Designing a nanobody against an SgcJ/EcaC family oxidoreductase

The starting design is a nanobody that rests its CDR2 and CDR3 loops on a largely acidic patch of an SgcJ/EcaC family oxidoreductase from Betaproteobacteria. Every structure and every effect on binding here is computed, not measured.

Target sequence: MSTDEEQIRALVEMWLSATAAGDVDTVLDLMAADAMFMSAGQPPMVGREAFARGLTKLLTDNVIRSVSDIQEIVVCGDLAYVRTKLAVTITSKHGKTPMLRNGDTMSILRREADGRWRLSRDANMLVVVA

Starting nanobody: QVQLQESGGGLVQPGGSLRLSCAASGRNFDTSALGWFRQAPGKGREFVASIGGYTKKTDYTDSVKGRFTISRDNAKNTMYLQMNNLKPEDTATYYCARRERARLIRSVSDVDHWGQGTQVTVSS

Structure prediction before any mutation:
């Protein structure tokens, strides 16, 4: 048995490793059906299907590697928030220069009826740095 | 309560085709990974094919690639295995398998629920 904080750390770690492995199904299973992803200057992306289309498109020509430095986790009942510093490297399979993005993120998680924590809302301030 | 029921097995000549079906009950069929395993007499259960929950990505054991096709119809809570160009070495009891996670099934240790099996016999 693990604490809510330990489960949330495991979720973050699993998200990063599954993304690096191109395992879209695992990533989708870590989020709520209506999860919302917000980035500056972009309309919100809502739902597993929309996220899957975006991620699958990137993975067709790229490998994605991420490092997350969790700054805080605050749990209150069946809700939690996680603040991280995130660095993402997107490396082309076709020899183009890798793209690096980093910045802060804020995520809201919810313990769902099956007892599992899932990402419900995500906001990131990632900017291209190379 | 998840229950899985296979159908479509039978006797077929080499080169022939069969379509196996797996009807599922219970919640969350459309988010669960599904798969087919087979077991020949005196051998362990062998992975045949898998299909993911969300992406429906497929994977196959090498000996069936190009001949077998796994698919799913989430509206009917049913998974299928189309088996073409059957060979005597495909003779086995075929089991449908379900994982309560979306990630592809790759081994027996991934499986949470099994069907009872259906016999496929390929005989010259």
């Amino acid at each position: 048995m693990s604490t809510d904080e330990e489960q949330i750390r495991a979720l973050v770690e699993m998200w990063l490793s599954a993304t690096a492995a191109g395992d879209v199904d695992t990533v989708l299973d870590l989020m709520a059906a209506d999860a919302m992803f917000m980035s500056a200057g972009q309309p919100p992306m809502v739902g597993r299907e929309a996220f899957a289309r975006g991620l699958t498109k990137l993975l067709t020509d790229n490998v994605i590697r991420s490092v997350s430095d969790i700054q805080e986790i605050v749990v209150c009942g069946d809700l939690a928030y996680v603040r991280t510093k995130l660095a993402v490297t997107i490396t082309s399979k076709h020899g183009k220069t890798p793209m690096l993005r980093n910045g802060d993120t804020m995520s809201i998680l919810r313990r769902e009826a099956d007892g599992r924590w899932r990402l419900s809302r995500d906001a990131n301030m990632l900017v291209v740095v190379a | 309560q998840v229950q899985l029921q296979e159908s479509g097995g039978g006797l077929v000549q080499p080169g022939g085709s069969l379509r196996l079906s797996c009807a599922a009950s219970g919640r969350n069929f459309d988010t669960s990974a599904l798969g087919w395993f087979r077991q020949a007499p005196g051998k362990g259960r062998e992975f045949v094919a898998s299909i993911g929950g969300y992406t429906k990505k497929t994977d196959y054991t090498d000996s069936v690639k190009g001949r077998f096709t796994i698919s799913r119809d989430n509206a009917k809570n049913t998974m299928y295995l189309q088996m073409n160009n059957l060979k005597p070495e495909d003779t086995a009891t075929y089991y449908c398998a379900r994982r309560e996670r979306a990630r592809l099934i790759r081994s027996v240790s991934d499986v949470d629920h099994w069907g009872q099996g259906t016999q496929v016999t390929v005989s010259s």

Residues are numbered sequentially along each chain, not by an antibody scheme. In CDR2, Tyr54 lies against target Asp25, Leu28, Asp29 and Arg48, with a backbone hydrogen bond to Asp25 and a hydrogen bond to Asp29. Its neighbor Thr55 touches target Val24 and Asp25 and hydrogen-bonds to the latter, partly through backbone. In CDR3, Ala102 rests on target Asp25, Arg103 forms a salt bridge with target Asp23, and Arg101 sits against another positive residue, target Arg116.

Each mutant is compared with its parent, the best design so far. Mutations always refer to the nanobody.

The Y54P, R103W mutant is predicted to bind more weakly than the parent. Proline removes the aromatic ring and the backbone NH at position 54, and tryptophan cannot keep the salt bridge to target Asp23. Either loss could matter, but the mutant has no reliable placement from which to read new contacts.

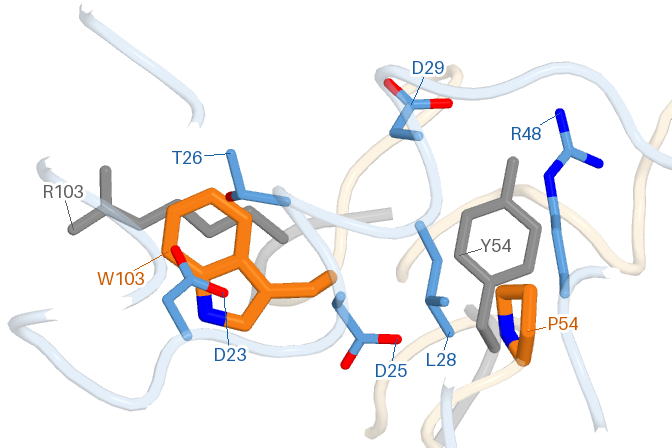
Y54P and R103W laid onto the parent's pose, with old side chains gray, new ones orange, and target residues including Asp23, Asp25 and Asp29 blue. Only one of the repeated predictions is pictured each time, with dashes for its possible hydrogen bonds; a bond that most other predictions lack is treated as absent in the text.

The computed outcome of G53A with Y54E is a less stable complex. Gly53 only grazes target Asp25, and where the new residues settle is uncertain. Glutamate would bring negative charge toward target Asp25 and Asp29, so repulsion is a reasonable suspicion.

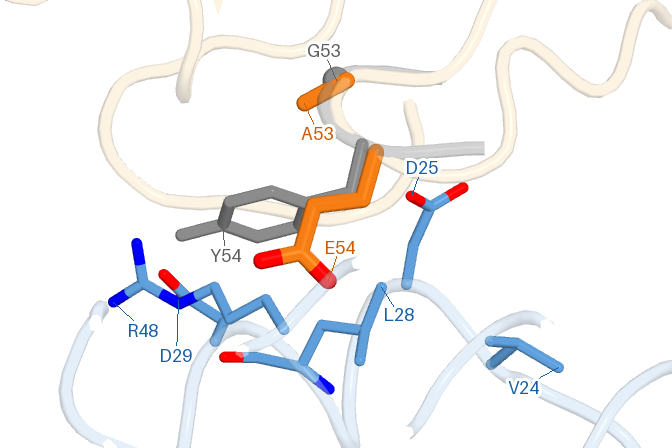
G53A and Y54E on the parent's pose, with target Val24, Asp25, Leu28, Asp29 and Arg48.

Modeled next is Y54W with R101Y, which appears to impair binding. Tryptophan stays aromatic but is bulkier and lacks tyrosine's hydroxyl, while Tyr101 removes the positive charge beside target Arg116. Any electrostatic relief seems insufficient, though there is no trustworthy pose to check this against.

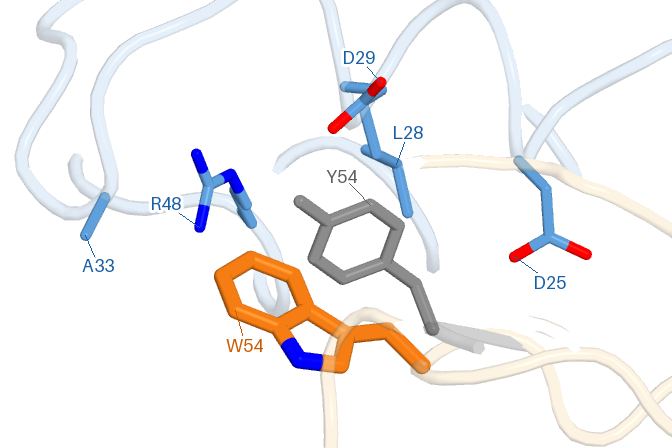
Y54W on the parent's pose, with target Asp25, Leu28, Asp29, Ala33 and Arg48.

The thing to know about Y54L with T55M is that it weakens the predicted interaction. Both parent residues carry hydroxyls and hydrogen-bond to target aspartates. The new side chains are nonpolar and probably suit that surface poorly, although their contacts cannot be assigned.

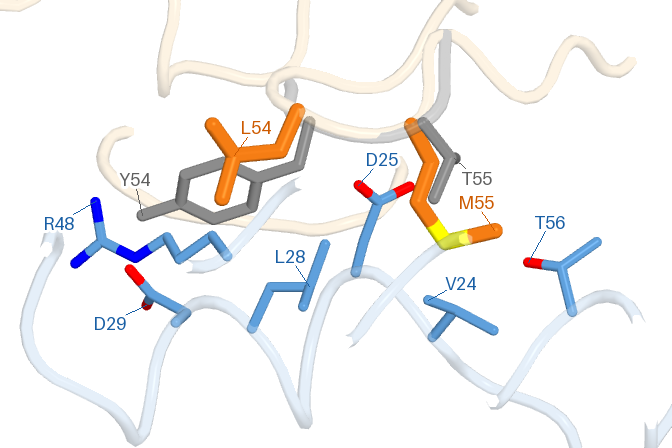
Y54L and T55M on the parent's pose, with target residues including Val24, Asp25 and Asp29.

If the nanobody carries R101Y and R103A, it is expected to bind less strongly. The pair removes both the like-charge contact with target Arg116 and the salt bridge to target Asp23. The lost attraction may dominate, or tyrosine may fit badly at 101; the pose is too uncertain to say.

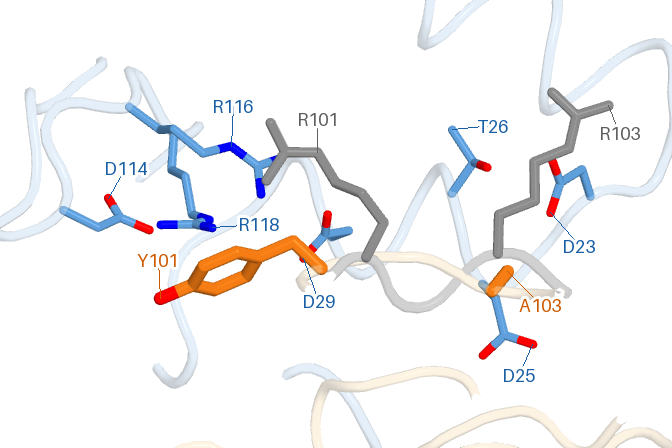
R101Y and R103A on the parent's pose, with target residues including Asp23, Asp29 and Arg116.

As a result of G53F and Y54H, predicted affinity decreases. Phenylalanine adds bulk where glycine skims target Asp25, and histidine may not reproduce tyrosine's reach to target Asp29. These are inferences from the parent, since the mutant finds no convincing position.

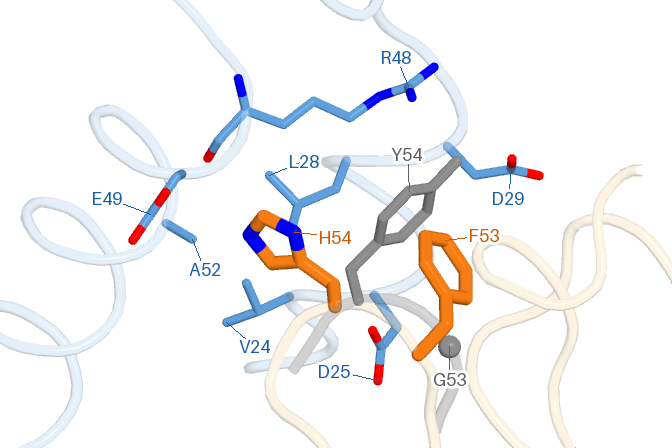
G53F and Y54H on the parent's pose, with target residues including Asp25, Leu28, Asp29 and Arg48.

The A33G, K56R mutant is expected to show weaker binding than the parent. Neither Ala33 in CDR1 nor Lys56 in CDR2 touches the target consistently, and the mutant cannot be placed reliably, so contacts do not explain the result. The starting design remains the parent.

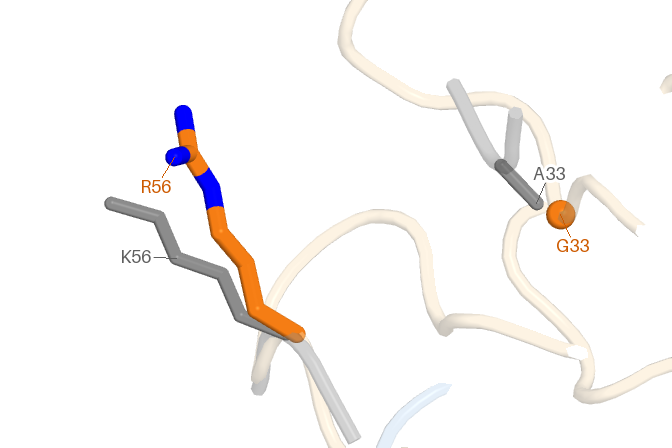
A33G and K56R, with no target residue close enough to draw.

For G52S with R101G, the computed outcome is a far more stable complex. Where Gly52 only brushes target Asp25, Ser52 hydrogen-bonds to it, a natural role for a hydroxyl beside a carboxylate. Gly101 drops the like-charge contact with target Arg116 and just skims target Asp29. An added bond and relieved repulsion are both plausible causes, but they arrive together and cannot be separated. This mutant becomes the parent.

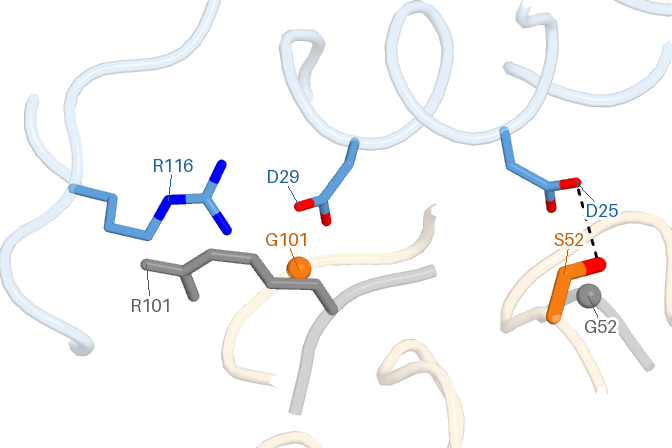
G52S and R101G, with target Asp25, Asp29 and Arg116.

When Y54E and G101D are modeled, they appear to impair binding severely. No dependable pose emerges, but both positions border target Asp29 in the parent. Adding carboxylates there probably causes repulsion, on top of the loss of tyrosine's packing.

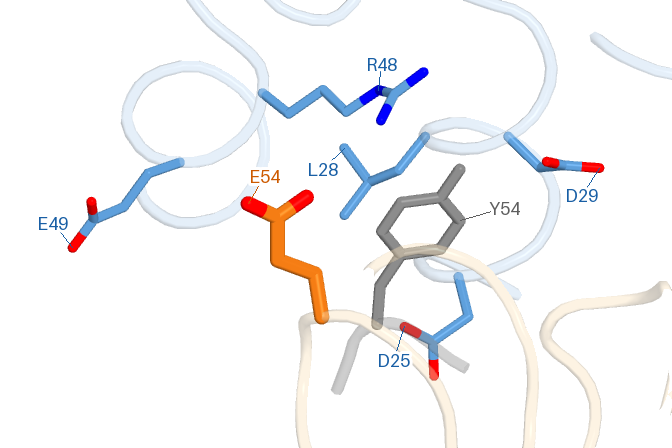
Y54E, with target Asp25, Leu28, Asp29, Arg48 and Glu49.

The point about S52R with Y54K is that it weakens the predicted interaction. Arg52 replaces serine's hydrogen bond with salt bridges to target Asp23 and Asp25 and a hydrogen bond to Thr26. Lys54 keeps the backbone bond to target Asp25 and the contact with Leu28, but trades Asp29 and Arg48 for Ala52 and a salt bridge to Glu49.

The whole nanobody also shifts. Its Asn28 and Asp30 reach target Arg48 and its Thr31 meets target Leu28, while Thr55 loses its packing against target Val24, as does Arg103 against target Asp23. The new charge pairs apparently do not repay the loss of the original fit.

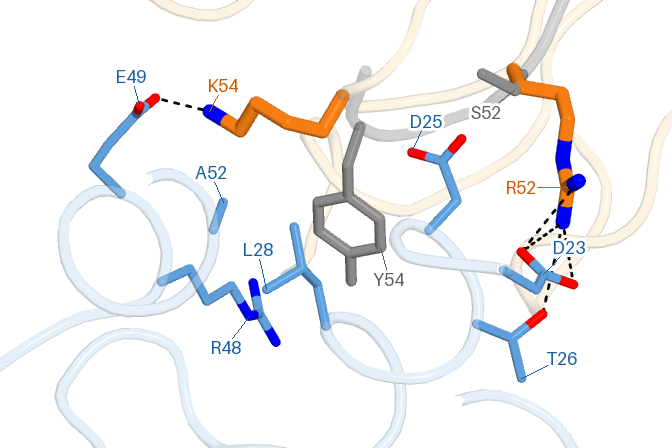
S52R and Y54K, with target residues including Asp23, Asp25, Thr26 and Glu49.

If the parent receives A33G and I105F, it is predicted to bind more strongly. Neither position makes a lasting target contact before or after, and Arg103 stops packing against target Asp23, so the contacts do not explain the gain. An effect on loop shape is possible. A33G also appeared in an unfavorable pair, and neither mutation is tested alone. Both are carried into the new parent.

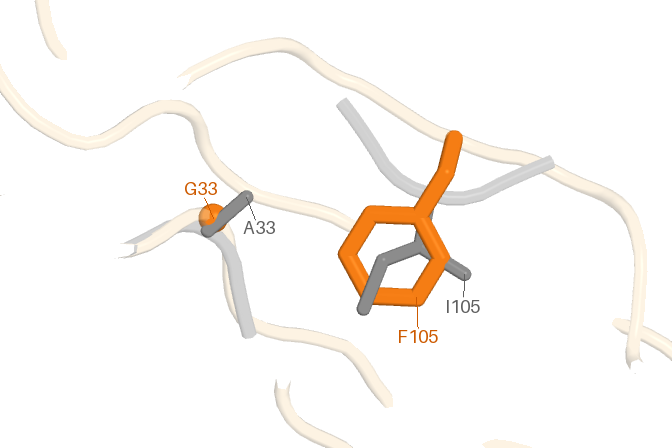
A33G and I105F, with no target residue near enough to show.

With K56R and E100R, predicted affinity roughly holds. Arg56 grazes target Asp25 just as lysine does, and Arg100 loses glutamate's faint contacts with target Asp29 and Arg116. Elsewhere Arg103 regains its packing and salt bridge with target Asp23, without a net benefit. The parent is kept.

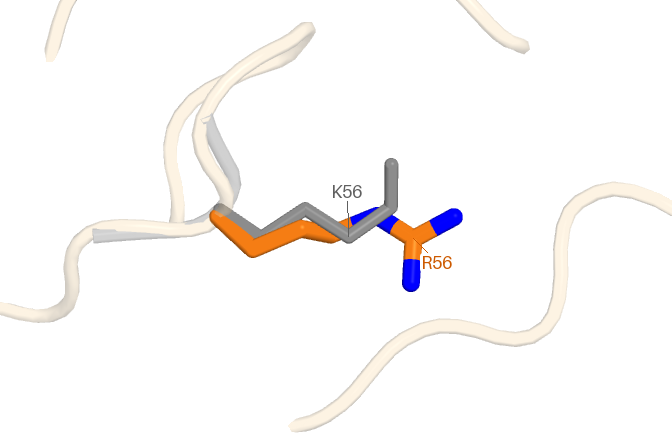
K56R, with no target residue within drawing distance.

The K56G, A102S mutant is predicted to show far weaker binding than the parent. Gly56 loses a marginal contact with target Asp25. Ala102 now rests on both Asp25 and Asp29 of the target, whereas serine keeps only Asp25. These are small changes for so large an effect: alanine's methyl may fit especially well, or glycine may loosen CDR2.

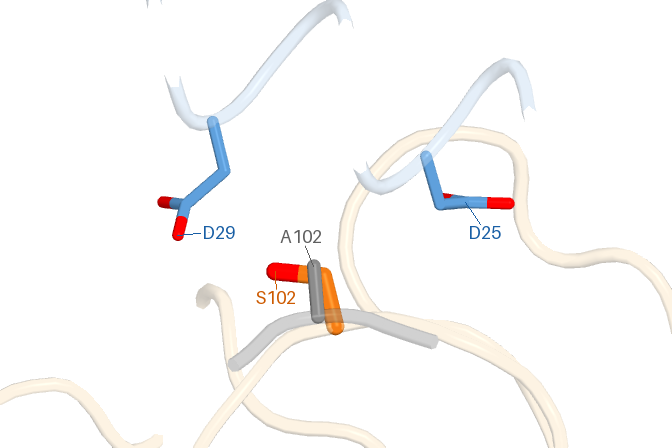
A102S, with target Asp25 and Asp29.

The modeled outcome of N28D with R103T is a destabilized complex. In the parent, Asn28 of CDR1 hydrogen-bonds to target Asp114, and aspartate turns this into a meeting of negative charges. Thr103 gains a hydrogen bond to target Asp23, which arginine only brushes. Repulsion at position 28 is therefore the likelier cause, though it is not isolated.

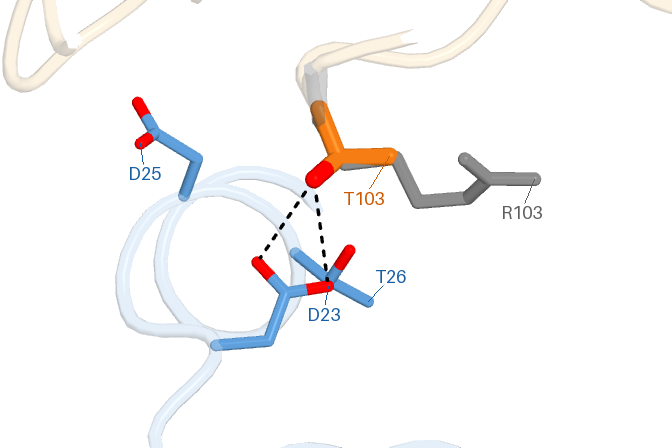
R103T, with target Asp23, Asp25 and Thr26.

Modeled here is R99T with F105Y, which appears to leave binding about the same. Position 99 has no stable target contact in either form. Tyr105 adds a hydrogen bond to target Asp23 that phenylalanine cannot make, but such a bond may do little more than replace one to water. Neither mutation is kept.

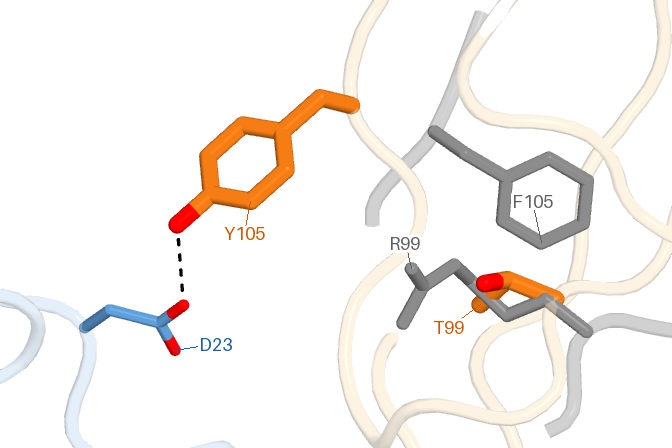
R99T and F105Y, with target Asp23.

The best design overall carries A33G, G52S, R101G and I105F. It is predicted to bind far better than the starting nanobody, with moderate confidence in the modeled interface.

Final nanobody: QVQLQESGGGLVQPGGSLRLSCAASGRNFDTSGLGWFRQAPGKGREFVASISGYTKKTDYTDSVKGRFTISRDNAKNTMYLQMNNLKPEDTATYYCARREGARLFRSVSDVDHWGQGTQVTVSS

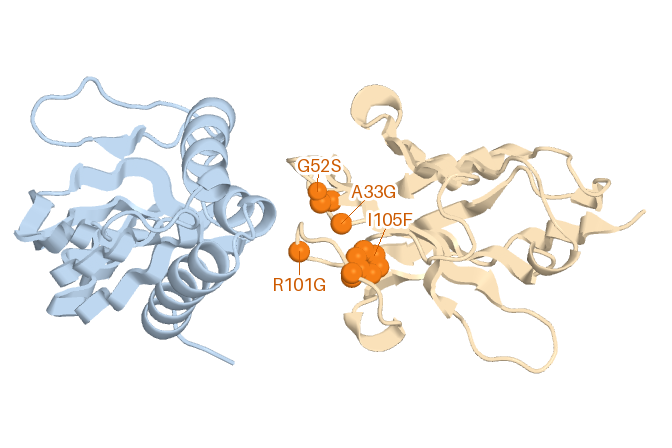
The final complex, with the target pale blue, the nanobody pale orange, and side chains that differ from the start as orange spheres.

The predictions favor a binder that meets target Asp25 and Asp29 with neutral hydrogen-bond donors and close packing. CDR2 carries most of the interface, with small hydroxyl side chains at 52 and 55 and a tyrosine at 54 that also covers target Leu28 and Arg48. Every mutant that replaces Tyr54 fares worse, although each has a second mutation. In CDR3, the favored design has a compact alanine at 102 and glycine in place of arginine at 101. In CDR1, Arg27 lies against target Asp114 and the neutral amide of Asn28 hydrogen-bonds to it. Gly33 and Phe105 are favored as a pair, without steady target contacts.

The predictions argue against acidic residues at binder positions 28, 54 and 101, against a positive charge beside target Arg116, and against changing Lys56 and Ala102 together to glycine and serine. Mutants that add bonds to target Asp23 show no net gain, so preserving the fit around target Asp25 appears to matter more than collecting extra polar contacts.